Minibinder design against a Chromatiaceae DUF4351 domain-containing protein

Target sequence: MNDLSEVYHMLADNVETWTDQWKRQGLEQGLEQGLEQGLEQGLEQGLEEGRETTRHILSRLARRRFGSEVAEQSRSLLAGISDPEQLEELADQLLLSPDGDTWLTQIKRAT

Starting binder, 76 residues: DAEEEALEFLRRLFRLQRAVERELARVREARRQRGARLSPRERERLARLRAEFRRPGDPQEIKRVNRALDDEERDQ

Computed backbone of the complex, before any changes:
Amino acid sequence: MNDLSEVYHMLADNVETWTDQWKRQGLEQGLEQGLEQGLEQGLEQGLEEGRETTRHILSRLARRRFGSEVAEQSRSLLAGISDPEQLEELADQLLLSPDGDTWLTQIKRAT
Amino acid sequence: DAEEEALEFLRRLFRLQRAVERELARVREARRQRGARLSPRERERLARLRAEFRRPGDPQEIKRVNRALDDEERDQ
């Protein structure tokens, strides 16, 4: 390579390859991050939907057992509980509660 | 009956939610130590959990449980 024109072409070729490598690396990283974020975001959305479903079903069960007033208070209090182990314990406590006041007390202890 | 079906549904949902939260916590801790990318094993585990989460969190299953509760309330 003894010609300035050849040096220019070699430099241009190297810059093109270098730029293509940077574009490819950025695209691959973006795709992987997008797949990871989408998977995690989908699971987080599912967890939130599950918590809301749990609160709704517990409130409906409370209505069946203790009446509409207890159910409305349950809905309000349960909105503040996100821990699935606490919600699971509350589901078991609902069956064991002899009245609405006992049930509401269990929810308040979990908040 | 409808109450028992609802409680069984909730127990399955709780079990799956605990598994998802555990795995997300493990993945997030590992990412803090290693960087942003998930390992292929971590990605596979999360993908399996998401696929399994579809069954108990399936809108059709939720609608079925709600409908059973609605039907019993109408009979009272």
């Amino acid at each position: 390579m003894n010609d300035l024109s050849e040096v220019y072409h070699m430099l241009a070729d190297n810059v093109e390859t270098w730029t293509d490598q940077w574009k490819r690396q950025g695209l691959e990283q973006g795709l992987e991050q997008g797949l990871e974020q989408g998977l995690e975001q989908g699971l987080e959305q599912g967890l939130e939907e599950g918590r809301e479903t749990t609160r709704h079903i517990l409130s409906r069960l409370a209505r069946r057992r203790f009446g509409s007033e207890v159910a409305e208070q349950s809905r309000s209090l349960l909105a503040g509980i996100s821990d699935p182990e606490q919600l699971e314990e509350l589901a078991d406590q609902l069956l064991l509660s002899p009245d609405g006041d006992t049930w509401l007390t269990q929810i308040k202890r979990a908040t | 009956d409808a109450e028992e079906e609802a409680l069984e549904f909730l127990r399955r949902l709780f079990r799956l939610q605990r598994a998802v939260e555990r795995e997300l916590a493990r993945v997030r801790e590992a990412r803090r130590q290693r960087g942003a990318r998930l390992s292929p094993r971590e990605r596979e585990r999360l993908a399996r959990l998401r696929a399994e989460f579809r069954r108990p969190g399936d809108p059709q299953e939720i609608k079925r449980v709600n409908r059973a509760l609605d039907d019993e309330e109408r009979d009272q």

The site is largely helical. Target Leu39, Leu43, Leu47, Ile57 and Leu61 offer nonpolar surface, with glutamates toward one end and arginines toward the other. The binder meets it with three helices and a loop. All structures and effects on binding here are computed, not measured. Mutations and residues are the binder's unless assigned to the target.

Step 1. Q17M/R43V on the target: probable improvement. In helix 1, Gln17 hydrogen-bonds to the backbone of target Leu47. Met17 gives up that bond but extends its packing from target Leu47 and Gly50 to Arg51 and Pro84. Val43, in helix 2, loses a salt bridge to target Glu36. The broader nonpolar contact may outweigh these losses, though neither mutation is tested alone. Both carry forward.

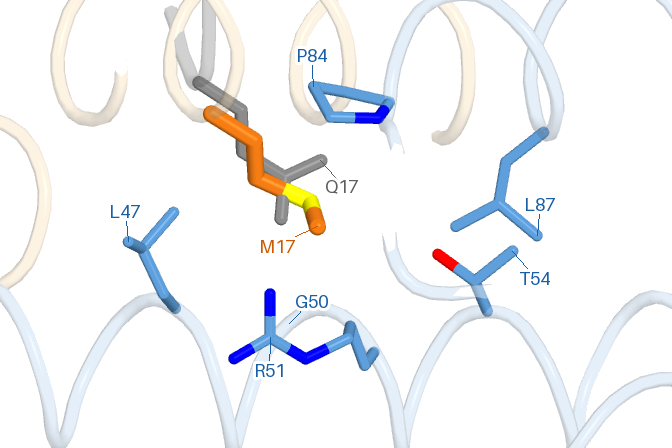
Q17M (old side chain gray, new orange) beside target Leu47, Gly50, Arg51 and Pro84 (blue). These views use one predicted model apiece and draw its polar contacts as dashes; the text follows the consensus of the predictions, so the two can differ.

Step 2. Carrying R37Y/L69D, the binder is probably weaker than the running best. Loop residue Arg37 pairs with target Glu32, whereas tyrosine only grazes the target. In helix 3, Leu69 lies against target Arg60, but the short, charged aspartate finds no stable partner. Either loss could account for the drop, and the pair is discarded.

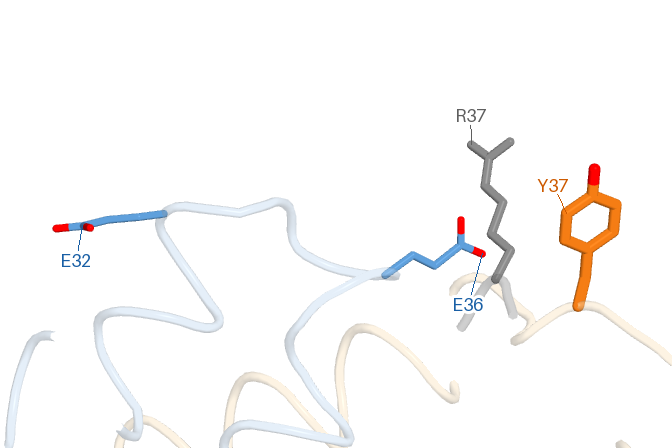
R37Y with target Glu32 and Glu36.

Step 3. The L13Y/E21T variant probably binds about as strongly as the running best. In helix 1, Tyr13 covers target Gly50 and Thr53 as leucine does. Thr21 loses the salt bridge to target Arg51 and most packing on Leu47 and Pro84, but also removes a negative charge near target Asp83. These effects may cancel. Neither mutation is kept.

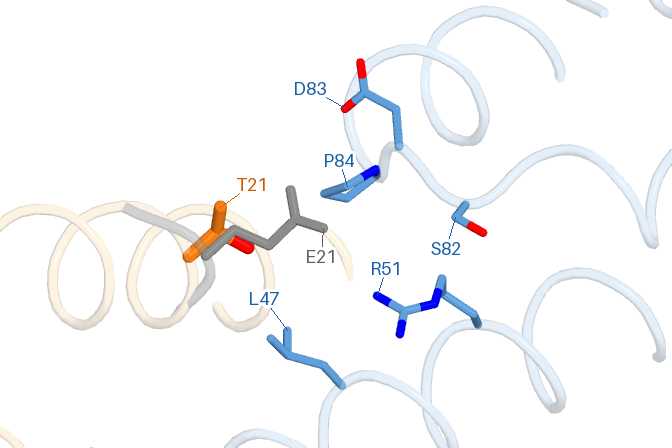
E21T with target Leu47, Arg51, Asp83 and Pro84.

Step 4. The predicted grip of the E3V/L38P variant neither tightens nor loosens. At the start of helix 1, Val3 trades a salt bridge to target Arg65 for packing on Arg64. Pro38, lacking a backbone NH, loses the loop's hydrogen bond to target Glu36, while Arg37 gains a salt bridge there, possibly compensating. The running best stands.

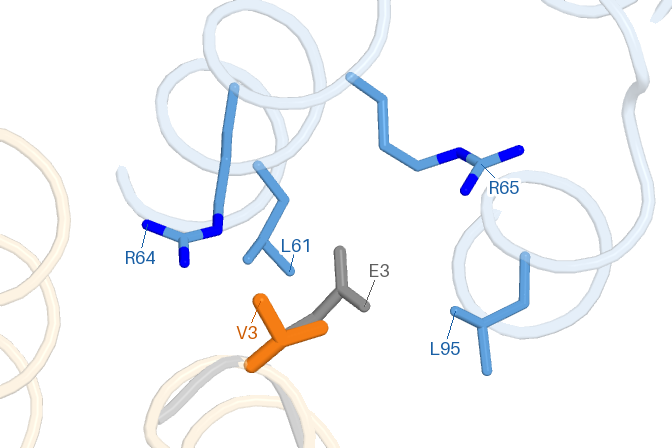
E3V with target Leu61, Arg64 and Arg65.

Step 5. With L38A/G57L, the binder is predicted to outperform the running best. Ala38 preserves both the packing and the backbone hydrogen bond to target Glu36. In helix 2, Gly57 has no lasting contact, while leucine reaches target Gly46 and Glu49. Covering that surface is a plausible gain, although Glu3 and Arg31 also acquire salt bridges. Both mutations are kept.

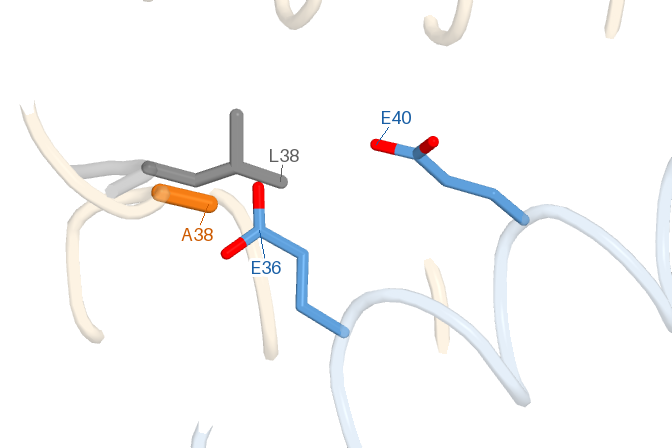
L38A with target Glu36 and Glu40.

Step 6. E3W/F14H/N66W: no expected change in binding. Trp3 exchanges salt bridges with target Arg64 and Arg65 for packing that reaches Leu94 and Leu95. His14, in helix 1, hydrogen-bonds to target Thr54 and touches Pro84 in place of Ala91. Trp66, in helix 3, replaces hydrogen bonds to target Arg60 with packing on His56, Ile57 and Arg60. The trades appear to balance, and none is adopted.

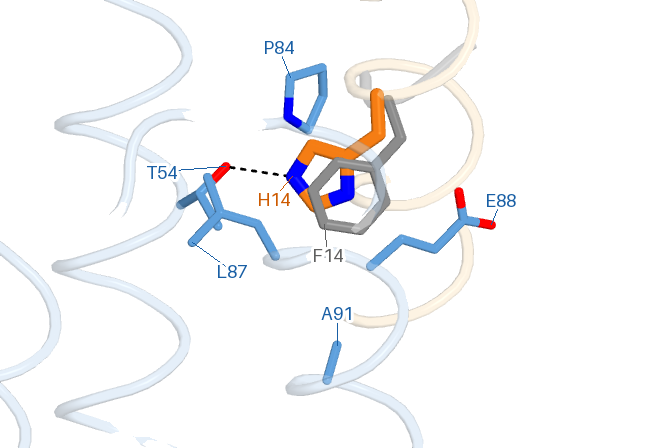
F14H with target Thr54, Pro84, Leu87, Glu88 and Ala91.

Step 7. A38L/L69Q on the target: probable impairment, and a large one. Leu38 restores the starting residue and makes the same contacts as alanine. Leu69, by now resting on target Leu61 and Arg64 with a backbone hydrogen bond to the latter, becomes a glutamine that does not hold contact. As in step 2, a polar residue at 69 accompanies a decline, suggesting a need for nonpolar packing. The pair is dropped.

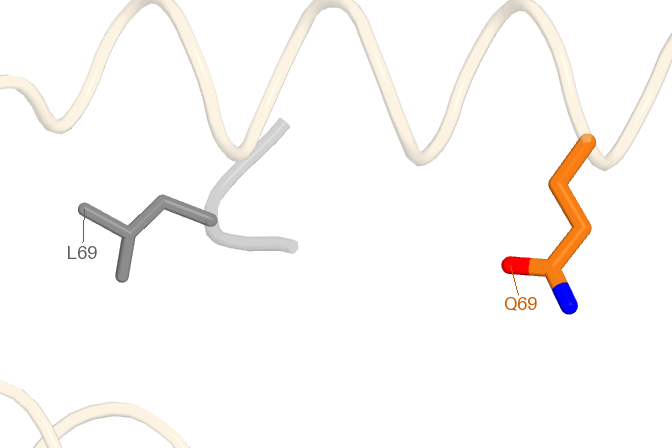
L69Q, with the old binder laid onto the new pose and no target residue near enough to draw.

Step 8. Carrying A6T/L69M, the binder is probably no different in strength from the running best. In helix 1, Ala6 only brushes target Ile57, while threonine reaches Leu61. Met69 lies against target Arg60, Leu61 and Arg64, so this nonpolar replacement stays engaged where aspartate and glutamine do not. Neither mutation carries forward.

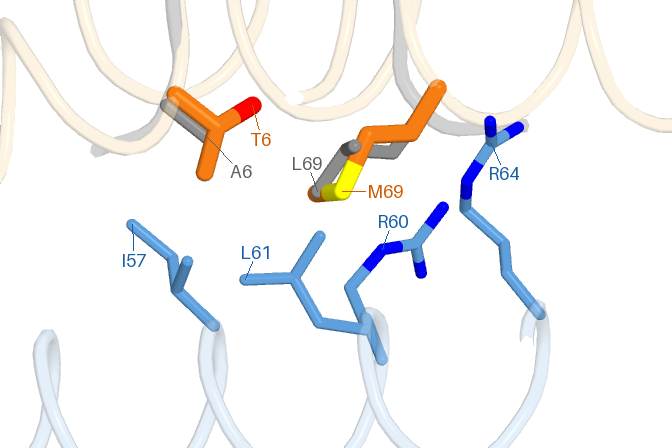
L69M and A6T with target Ile57, Arg60, Leu61 and Arg64.

Step 9. The L13H/L46I variant probably binds far less strongly. His13 hydrogen-bonds to the backbone of target Gly50 but loses Thr53, as does nearby Phe9. In helix 2, Ile46 retains leucine's contacts with target Leu39 and Leu43. Tyrosine at 13 keeps the Thr53 contact in step 3, so histidine may cover this patch poorly, though branching at 46 could also contribute. Both are discarded.

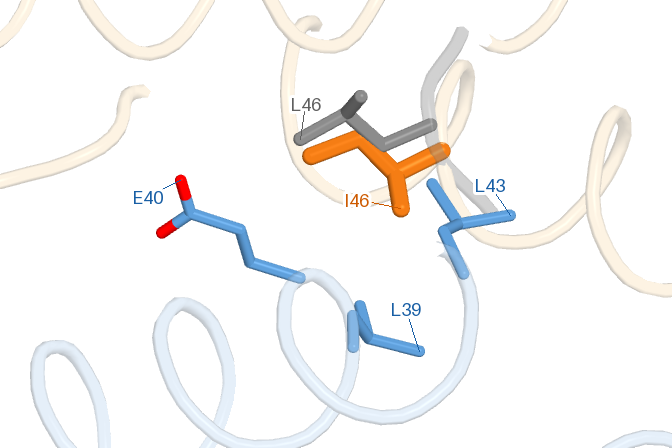
L46I with target Leu39, Glu40 and Leu43.

Step 10. The modelled grip of the E3Y/V20D variant loosens greatly. Tyr3 gives up its salt bridges and packs on target Leu61, Arg65 and Leu95, much as tryptophan does in step 6. Asp20, in helix 1, keeps valine's place against target Leu43 and Leu47, putting a charge on nonpolar surface, the likelier cause. Ala38 also loses its hold on target Glu36. The running best stands.

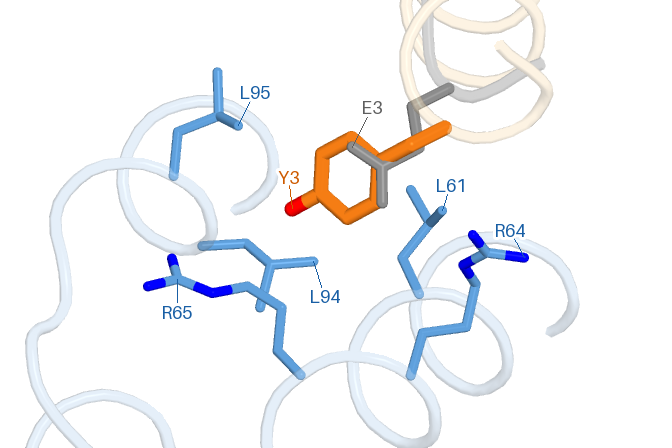
E3Y with target Leu61, Arg65 and Leu95.

Step 11. With L7I/L46T/L57F, the binder is predicted to underperform the running best. Ile7, in helix 1, adds target Ala91 to its contacts with Leu61 and Leu95. Thr46 sets a hydroxyl near target Leu39 and Leu43, and Phe57 reaches target Gly50 in place of Gly46. The binder shifts, and Val20 loses target Leu47. A second decline with a β-branched residue at 46 hints at poor fit there. None is kept.

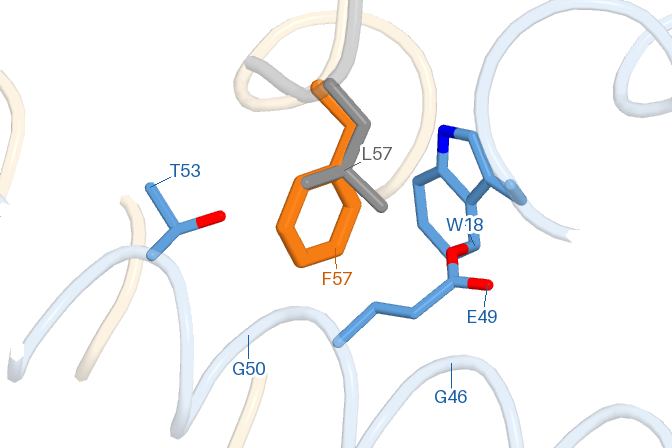
L57F with target Gly46, Glu49 and Gly50, the old binder laid onto the new pose.

Step 12. E21Q/A47I: no predicted change in binding. Gln21 still packs on target Leu47 and Pro84 but sheds both the attraction to Arg51 and the repulsion from Asp83. As in step 3, the charge seems dispensable. Ile47, in helix 2, meets only target Leu39, as alanine does. Neither is adopted.

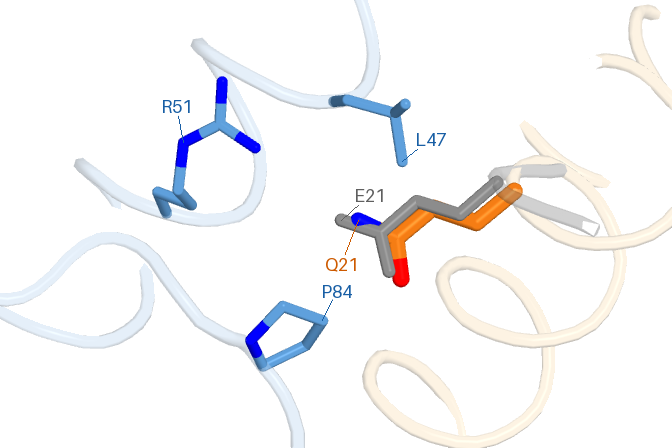
E21Q with target Leu47, Arg51 and Pro84.

Step 13. L7M/L46M/F53M on the target: probable improvement. Met7 keeps target Leu95 and exchanges Leu61 for Ala91. Met46 stays on target Leu39 and Leu43. Met53, in helix 2, retains target Gly46 but loses phenylalanine's contacts with Leu43 and Leu47. Flexible, unbranched side chains may settle more easily here, but the contacts do not explain the gain. All three carry forward.

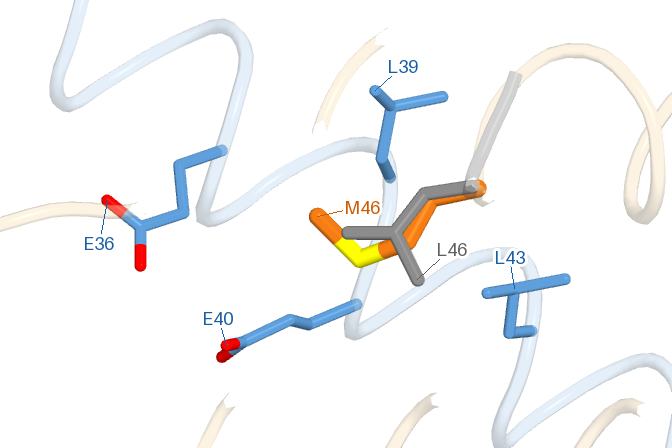
L46M with target Glu36, Leu39, Glu40 and Leu43.

Step 14. Carrying F14L/N66V, the binder is probably stronger than the running best. Leu14 keeps target Thr54, Leu87 and Glu88 and swaps Ala91 for Pro84. Histidine touches the same residues in step 6, so any advantage may lie in leucine's shape or nonpolar character. Val66 packs on target Arg60, as Asn66 does by this point. Both are kept, with the credit unresolved.

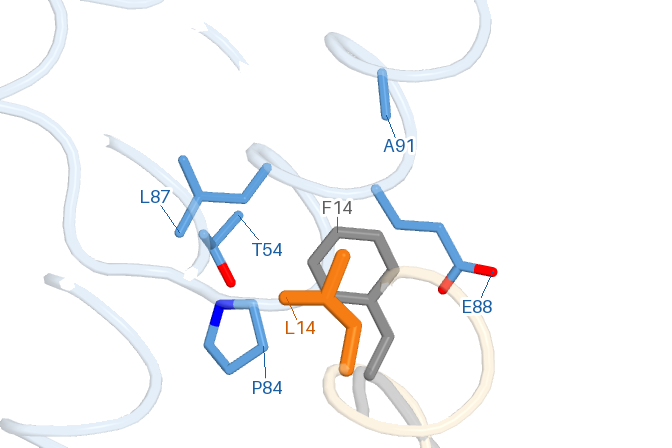
F14L with target Thr54, Pro84, Leu87, Glu88 and Ala91.

Step 15. The R18N/R50D variant probably binds as strongly as the running best. Asn18, in helix 1, loses a salt bridge to target Glu88 and most packing on Pro84 and Glu85, but Arg15 takes over the bridge, perhaps compensating. In helix 2, Arg50 rests on target Gly42, which aspartate hardly reaches. Neither mutation is retained.

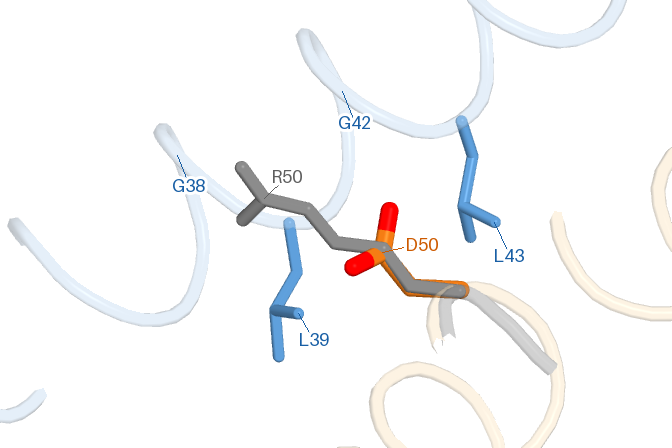
R50D with target Leu39, Gly42 and Leu43.

Step 16. The predicted grip of the M7G/L14M variant loosens. Gly7 has no side chain to cover target Ala91 and Leu95, and may also destabilize helix 1. Met14 keeps target Leu87 and Glu88 but loses Thr54 and Pro84. Thinner packing at either position could explain the decline, and both mutations are dropped.

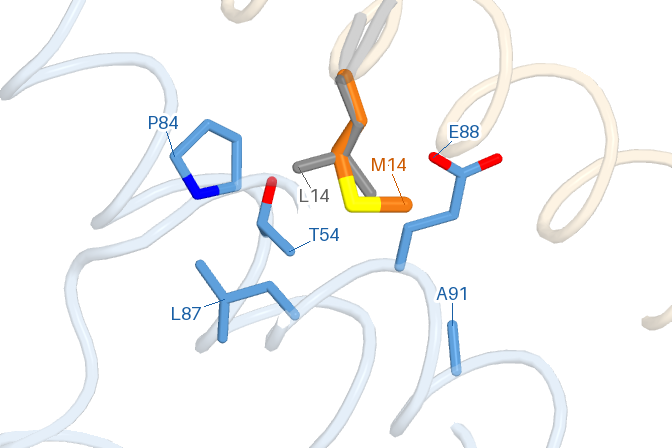
L14M with target Thr54, Pro84, Leu87 and Glu88.

The best design overall comes from step 14 and carries L7M/F14L/Q17M/L38A/R43V/L46M/F53M/G57L/N66V. It is predicted to bind far better than the start, with a confidently modelled interface.

Final binder: DAEEEAMEFLRRLLRLMRAVERELARVREARRQRGARASPREVERMARLRAEMRRPLDPQEIKRVVRALDDEERDQ

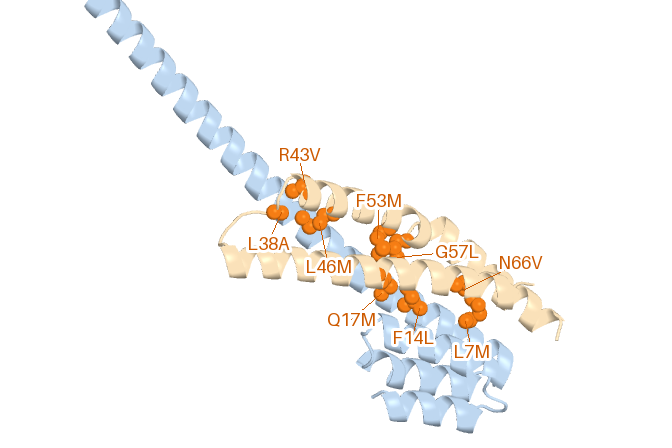
The final complex, target pale blue and binder pale orange, with side chains that differ from the start as orange spheres.

The predictions favor a continuous nonpolar face on helix 1: Met7 on target Ala91 and Leu95, Phe9 and Leu10 around target Ile57, Leu13 on target Gly50 and Thr53, Leu14 and Met17 toward target Pro84, and Val20 on target Leu43 and Leu47. Helix 2 adds flexible nonpolar side chains, with Met46 on target Leu39 and Leu43, and Met53 and Leu57 over target Gly46. In helix 3, position 69 suits leucine or methionine beside target Leu61.

Complementary charges border this face. Arg28, Arg31 and Arg37 meet the target's glutamates, while Asp70, Glu72 and Glu73 meet its arginines. The charges at 3, 18, 21 and 50 appear replaceable.

Because mutations come in groups, the cautions are inferences: the predictions disfavor aspartate at 20, aspartate or glutamine at 69, histidine at 13, β-branched residues at 46 and glycine at 7.